# Minibinder variants against phosphinothricin acetyltransferase

The target was phosphinothricin acetyltransferase from Acetanaerobacterium elongatum.

Target sequence: MRNDNKAPSQSAKHLLMKAVTIMNIREVGIADIPELTRIYNEGVEDRIATYLTQPQTESTRLAWFLMLPARCKVLAAFDETGRMAGWASLNPVKHSAAPHVFDHISNISVYVARESRGKGIGLALLHALDKTARAQGFTRLELDVFDFNTAAIRLYEKAGFTVAGTYHNRAVYEGKPSNVVFMEKSL

Starting minibinder sequence: SKEEILKEFKKGAKIALKYLQKRNGDETIREAFSRFGKKLKEELPDYEIKLYKKDGEFKFKIKKIQ

Structure prediction before any mutation:
């Protein structure tokens, strides 16, 4: 008995692709900076980039990327069409008078494209960042986030971060003092 | 494309050099540009950065390896 397999309809293929999201997470290269910058600027516009209020150029983001220490990796997640869905970075923690005292710690950043939010991409990036951070010799991750960014705080808690403290009225943002929550995680 | 990657790399490296020269000594700047060169080669292996001084300030150029 022959089974007449018909290709799924466009709606069924669309639903199947949404139900099975194939995500590739890899290190960012120079060619990825345009999409990285677009996603960064979405975060600035949406008030979820911690301190910046103005979008940055691709050249400025590339300068930032070039200046990162070698062990401070940047990872990006790509959807099944090859578009960047989000990115995350390990950033150095420095003390000017004692330059190596914080070498075991990385401060992190996570950005998810608007169209990809709410799909588990932030958590997937954080899990990949954990593995990368351990491979680079970090034993602690830290971050700071505005207290009003409750979605990011929930994401970080789901990833195993805990609140270390809150500085009240620490950052002036759009003319208003805002509270900054500091979160931490042992690797 | 290669040409777009090179164009953006040059712009980014100029911004980085301006920042580094205000804050760092020569050895640190040379080390940074060695790292920039490694990042460039990961995507464009035929290209290298040459760092040099002009009028007491660092400059750079990107050359295709022949």
């Amino acid at each position: 008995m022959r089974n007449d397999n018909k290709a799924p309809s466009q709606s069924a293929k669309h639903l199947l692709m949404k139900a099975v999201t194939i995500m590739n997470i890899r290190e960012v290269g120079i060619a990825d900076i345009p999409e990285l910058t677009r996603i960064y600027n979405e975060g600035v516009e949406d008030r979820i980039a911690t301190y910046l209020t103005q979008p940055q150029t691709e050249s400025t983001r590339l300068a930032w990327f070039l200046m990162l220490p070698a062990r401070c990796k940047v990872l990006a997640a790509f959807d099944e069409t090859g578009r960047m869905a989000g990115w995350a970075s390990l950033n150095p923690v420095k003390h000017s008078a004692a330059p190596h005292v914080f070498d075991h710690i990385s401060n992190i950043s996570v950005y998810v494209a608007r169209e990809s939010r709410g799909k588990g991409i932030g958590l997937a990036l954080l899990h990949a960042l954990d593995k990368t951070a351990r491979a680079q010799g970090f034993t602690r991750l830290e971050l700071d986030v505005f207290d009003f960014n409750t979605a990011a705080i929930r994401l970080y808690e789901k990833a195993g971060f805990t609140v270390a403290g809150t500085y009240h009225n620490r950052a002036v943002y759009e003319g208003k003092p805002s509270n900054v929550v500091f979160m931490e995680k042992s690797l | 494309s290669k040409e777009e990657i090179l164009k953006e790399f040059k712009k980014g490296a100029k911004i980085a050099l301006k920042y580094l020269q205000k804050r760092n000594g020569d050895e640190t700047i040379r080390e940074a540009f060695s790292r920039f060169g490694k990042k460039l080669k990961e995507e464009l292996p035929d290209y290298e950065i040459k760092l040099y001084k002009k009028d007491g300030e660092f400059k750079f150029k990107i050359k295709k390896i022949q």

All structures and effects on binding described here were predicted by computation, and none was measured.

## E43R

Glu43, in the binder's second helix, lay against target Gly29, Ile30 and Ala31 and hydrogen-bonded to the backbone of the latter two. It also sat near the negatively charged target Asp32. The predicted effect of E43R on binding was positive.

Arg43 still rested on Ile30 and Ala31, although the hydrogen bonds and the Gly29 contact were gone, and binder Ile5 lost Ala31. Relief of the repulsion with Asp32 probably outweighed these losses. This variant became the working design.

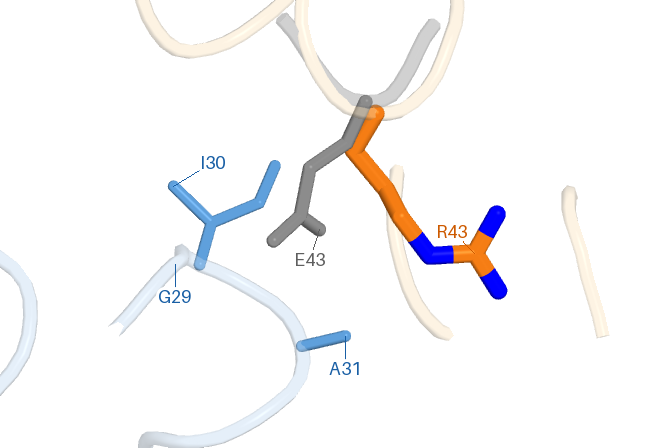
E43R is shown with target Gly29, Ile30 and Ala31, with the old side chain in gray, the new one in orange and target residues in blue. Throughout, dashed lines are the polar contacts of just the one model drawn; the text goes by what most predictions agree on, which may be fewer bonds.

## L20K/E27D

Leu20, in the binder's first helix, leaned on target Met67, while Glu27, in the second, had no consistent target contact. With L20K/E27D, predicted binding went down sharply.

Lys20 still reached Met67, and Asp27 made no lasting contact. Binder Lys11 gained target Ser59, but binder Ala16 lost target Ala63 and binder Phe36 lost Met67. A charged side chain may have suited the nonpolar methionine poorly, although the two changes were not separated. Neither was kept.

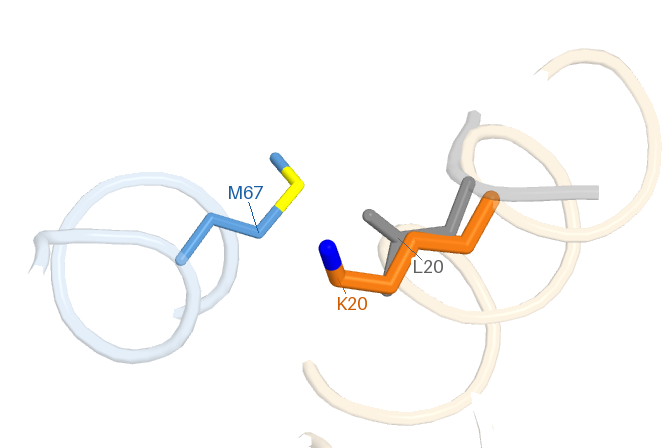
L20K is shown with target Met67.

## K11H/R43K

Binder Lys11, in the first helix, only grazed target Ser59, and binder Arg43 rested on target Ile30 and Ala31. With K11H/R43K, the model suggested that the binder might well bind the target far less avidly.

His11 and Lys43 touched the same residues as their predecessors, and lysine retained the positive charge at position 43. The contacts therefore did not explain the decline, which could not be assigned to either change. The working design stayed as it was.

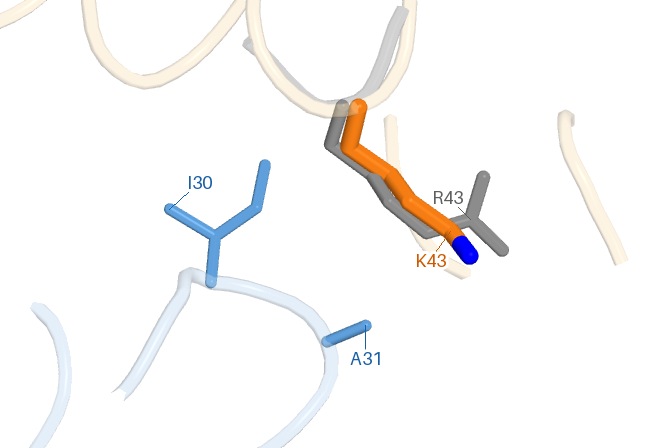
R43K is shown with target Ile30 and Ala31.

## R35S/F36M

In the binder's second helix, Arg35 brushed target Met67, Leu68 and Ala70, while Phe36 sat against target Leu66 and Met67. In the R35S/F36M variant, the predicted interaction with the target was weakened.

Ser35 lightly touched Leu68, Pro69 and Ala70, and Met36 retained only Leu66. Binder Ile5 and Arg43 both lost target Ile30, and binder Glu8 no longer lay near the like-charged target Glu58. A flexible methionine may have covered the nonpolar surface less fully than the ring did, but R35S could also have contributed. Both changes were dropped.

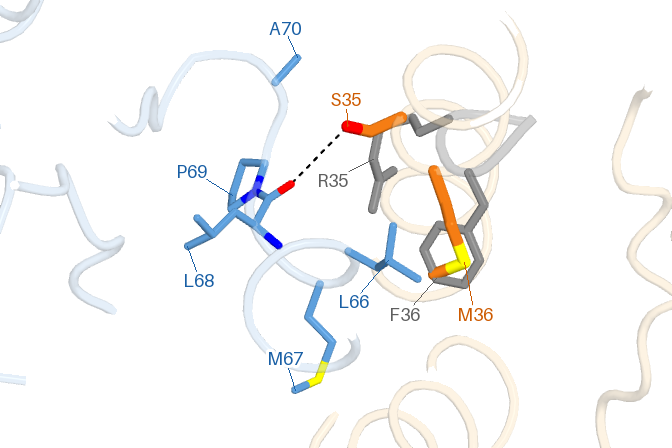
R35S and F36M are shown with target Leu66, Met67, Leu68, Pro69 and Ala70.

## L20F

Binder Leu20, which contacted target Met67, was replaced by the larger, aromatic phenylalanine. The L20F variant's predicted grip on the target was much looser than before.

Phe20 still met Met67, but binder Glu8 lost its hydrogen bond to target Ser59, and binder Ala16 lost target Ala63. The ring may have displaced the first helix. Since the lysine variant had also lost the Ala63 contact, shape seemed to matter here as well as hydrophobicity. Leu20 was retained.

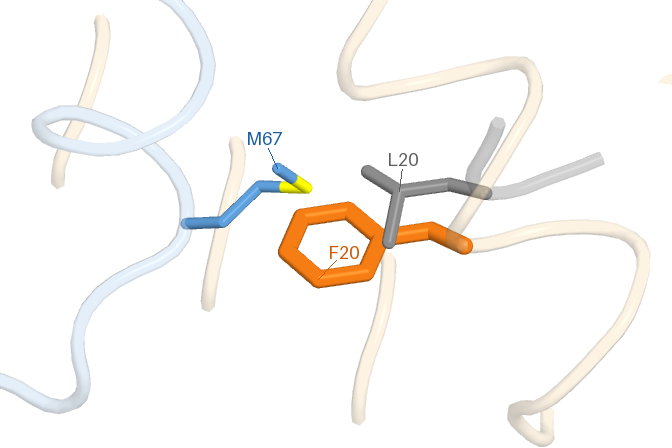
L20F is shown with target Met67.

## I5V/K39E

Ile5, early in the binder's first helix, touched target Ile30, and Lys39, in the second helix, lay along target Phe65 and Leu66. The predicted effect of I5V/K39E on binding was strongly negative.

Val5, one carbon smaller, had no stable target contact. Glu39 kept both neighbors despite the charge reversal, but binder Phe36 lost target Met67. The shorter reach at position 5 was a plausible cause, though a contribution from the new negative charge could not be excluded. The pair was discarded.

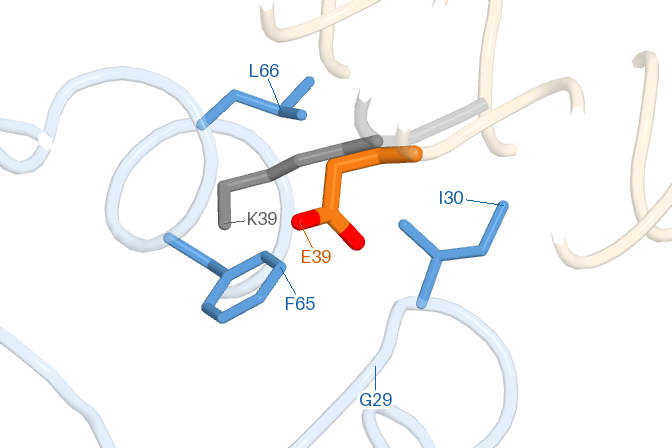
K39E is shown with target Gly29, Ile30, Phe65 and Leu66.

## F36Y/K39H

Binder Phe36 and Lys39, about one helical turn apart, both touched target Leu66. Phe36 also reached target Met67, and Lys39 reached target Phe65. With F36Y/K39H, predicted binding fell steeply.

The variant could not be placed reliably on the target, so its contacts were unknown. An added hydroxyl and a ring in place of a flexible chain might each have disturbed the fit around Leu66. Neither change was carried forward.

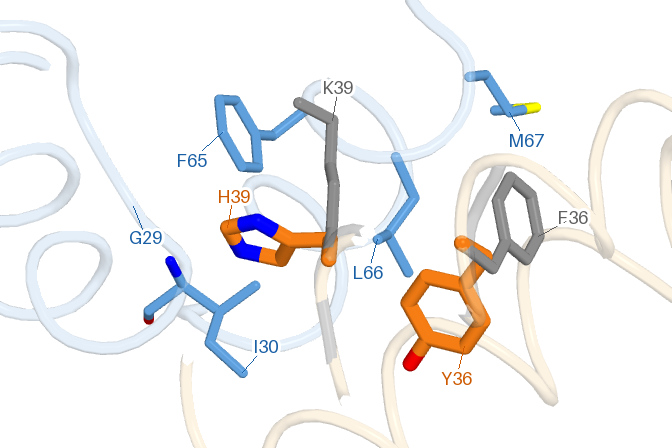
K39H and F36Y are shown with target Gly29, Ile30, Phe65, Leu66 and Met67, with the variant laid onto the working design's pose.

## R35W

Binder Arg35 made only glancing contact with target Met67, Leu68 and Ala70, where a target helix gave way to a loop. With R35W, the binder was expected to bind the target much less avidly.

No dependable binding geometry emerged. The rigid indole may have been hard to accommodate where a flexible, charged arginine could turn toward water. Arg35 stayed in the working design.

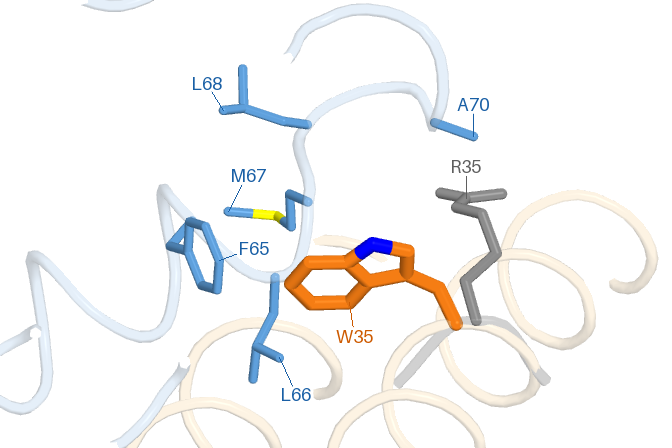
R35W is shown with target Phe65, Leu66, Met67, Leu68 and Ala70, with the variant laid onto the working design's pose.

## G12V/K39Q

Gly12, in the binder's first helix, lay just within reach of target Ser59, Leu62, Ala63 and Leu66. Binder Lys39 rested on target Phe65 and Leu66. In the G12V/K39Q variant, the modelled interaction was greatly weakened.

The arrangement of the complex was uncertain. With four target residues already near a position lacking a side chain, valine may have had no room. However, K39Q also removed a charge, and its share was unknown. Both changes were set aside.

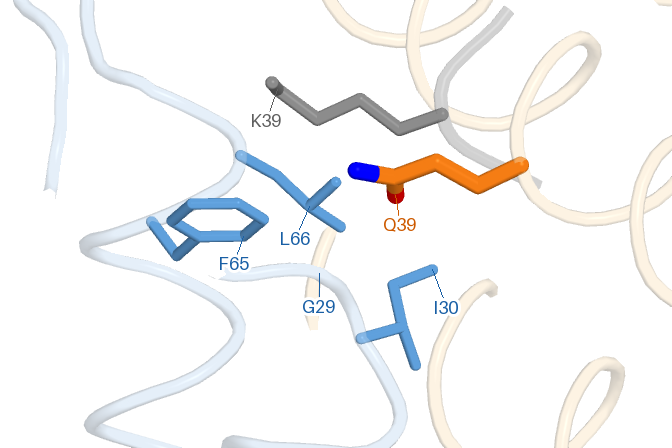
K39Q is shown with target Gly29, Ile30, Phe65 and Leu66.

## F36Y

Binder Phe36, which lay against target Leu66 and Met67, was changed to tyrosine on its own. The F36Y variant's computed grip on the target was far looser than before.

Again the binder could not be positioned with confidence. The hydroxyl may have been crowded, or buried without a hydrogen-bond partner. This change alone could thus have accounted for the F36Y/K39H result, leaving the effect of histidine unresolved. Phe36 was kept.

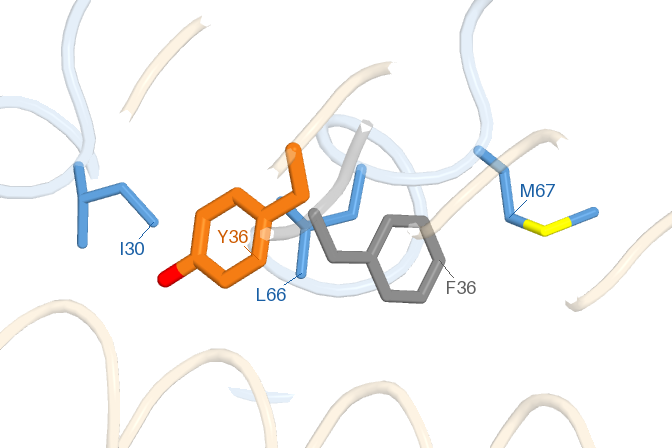
F36Y is shown with target Ile30, Leu66 and Met67.

## E8D/F36I

Glu8, in the binder's first helix, hydrogen-bonded to target Ser59 but lay near the like-charged target Glu58. Binder Phe36 contacted target Leu66 and Met67. The predicted effect of E8D/F36I on binding was markedly negative.

Asp8 lost the hydrogen bond and only skimmed target Leu62. Ile36 kept Leu66 but not Met67, and binder Ile5 and Arg43 lost target Ile30. The same three packing contacts had disappeared in the Met36 variant, suggesting that the phenyl ring helped seat the binder, although E8D might also have been costly. Neither change was adopted.

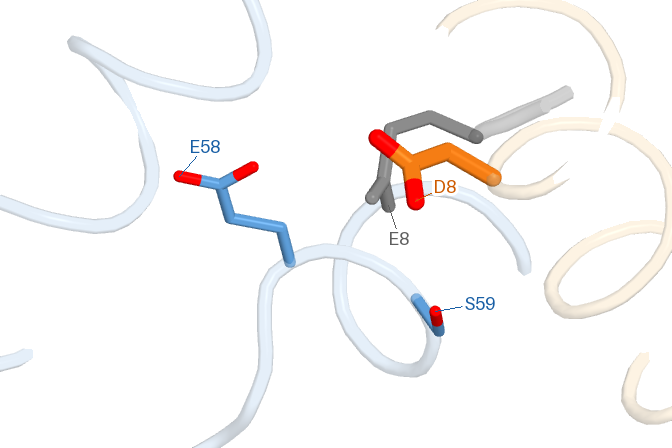
E8D is shown with target Glu58 and Ser59.

## I5A/F9V

Binder Ile5 and Phe9, a turn apart in the first helix, both touched target Ile30, and Phe9 also reached target Leu66. With I5A/F9V, predicted binding dropped substantially.

Ala5 made no persistent contact, and Val9 met only target Leu62. Binder Lys39 gained Ile30, while binder Phe36 lost target Met67. Shrinking both side chains probably left the nonpolar patch underfilled, though their separate costs were unknown. The working design was unchanged.

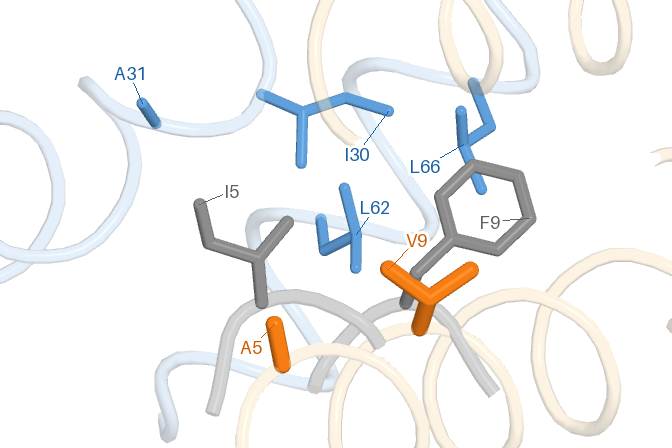
F9V and I5A are shown with target Ile30, Ala31, Leu62 and Leu66.

## I15T

Ile15, in the binder's first helix, spanned target Ser59 and Ala63. With I15T, the prediction was that the binder might well bind far less avidly.

Thr15 retained only Ala63, and binder Glu8 lost its hydrogen bond to Ser59. Threonine is branched like isoleucine but smaller and more polar, and it probably covered too little of the target helix. Ile15 was retained.

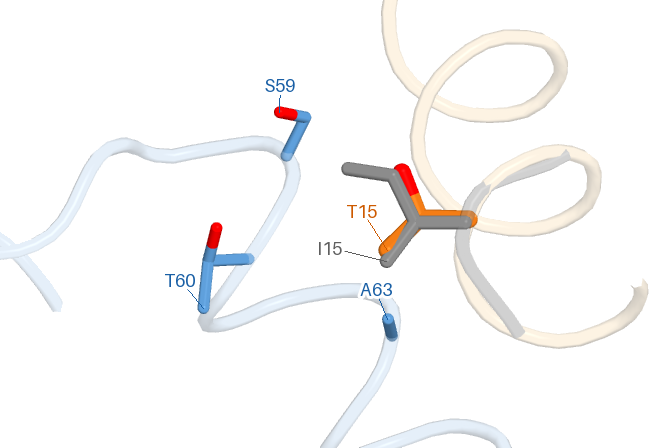
I15T is shown with target Ser59, Thr60 and Ala63.

## A13W/Y19K

In the binder's first helix, Ala13 made slight contact with target Leu66, and Tyr19 lay against target Met67. In the A13W/Y19K variant, the computed interaction was severely weakened.

No trustworthy placement was obtained. Tryptophan may have crowded a site sized for alanine, while lysine removed an aromatic face well suited to methionine. Either could have been responsible, and neither was kept.

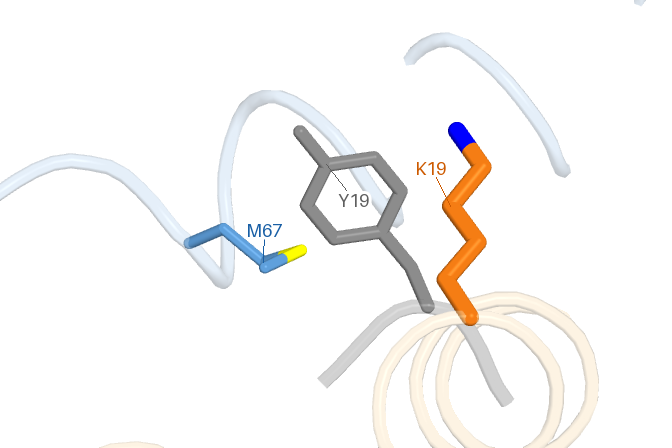
Y19K is shown with target Met67.

## E8L/K11E

Binder Glu8 hydrogen-bonded to target Ser59 near the negative charge of target Glu58, and binder Lys11 just touched Ser59. The E8L/K11E variant's predicted grip on the target was tighter than before.

Leu8 nestled among target Ile33, Pro34, Glu58, Ser59 and Leu62, and binder Phe9 gained Leu62. Glu11 remained marginal to the interface. Exchanging a hydrogen bond and a charge repulsion for broader nonpolar contact was the likely benefit, although K11E was not assessed separately. Both changes entered the working design.

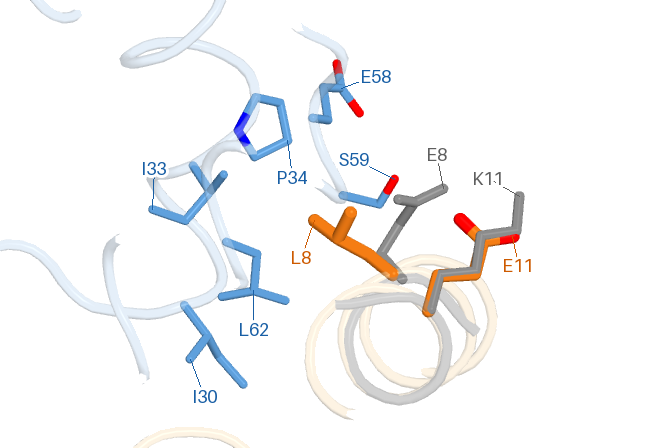
E8L and K11E are shown with target Ile30, Ile33, Pro34, Glu58, Ser59 and Leu62.

## The resulting design

The best design overall carried E8L/K11E/E43R. It was predicted to bind far better than the starting design, and its interface was modelled with confidence.

Final sequence: SKEEILKLFKEGAKIALKYLQKRNGDETIREAFSRFGKKLKERLPDYEIKLYKKDGEFKFKIKKIQ

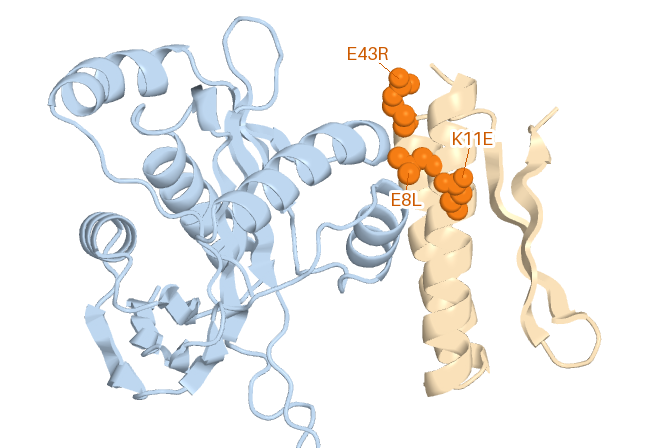
The final complex is shown with the target in pale blue, the binder in pale orange and the side chains that differ from the start as orange spheres.

## What the predictions favored

The predictions favored a largely nonpolar binder face covering two target helices. Binder Ile5 and Phe9 covered target Ile30, with Phe9 extending to Leu62 and Leu66, and smaller residues fared poorly in the combinations tried. Acidic side chains near target Glu58 and Asp32 appeared best avoided. Leucine at binder position 8, introduced with Glu11, and arginine at position 43 were preferred.

Along target Ser59 to Met67, binder Ile15, Ala16, Tyr19, Leu20, Phe36 and Lys39 carried the interface. Single changes argued against threonine at 15, phenylalanine at 20, tryptophan at 35 and tyrosine at 36. Paired changes suggested, less firmly, keeping binder positions 12 and 13 small, an aromatic ring at 19, no charge at 20, phenylalanine over methionine or isoleucine at 36, and lysine at 39. Overall, the predictions favored nonpolar side chains closely matched to the available space over added bulk alone.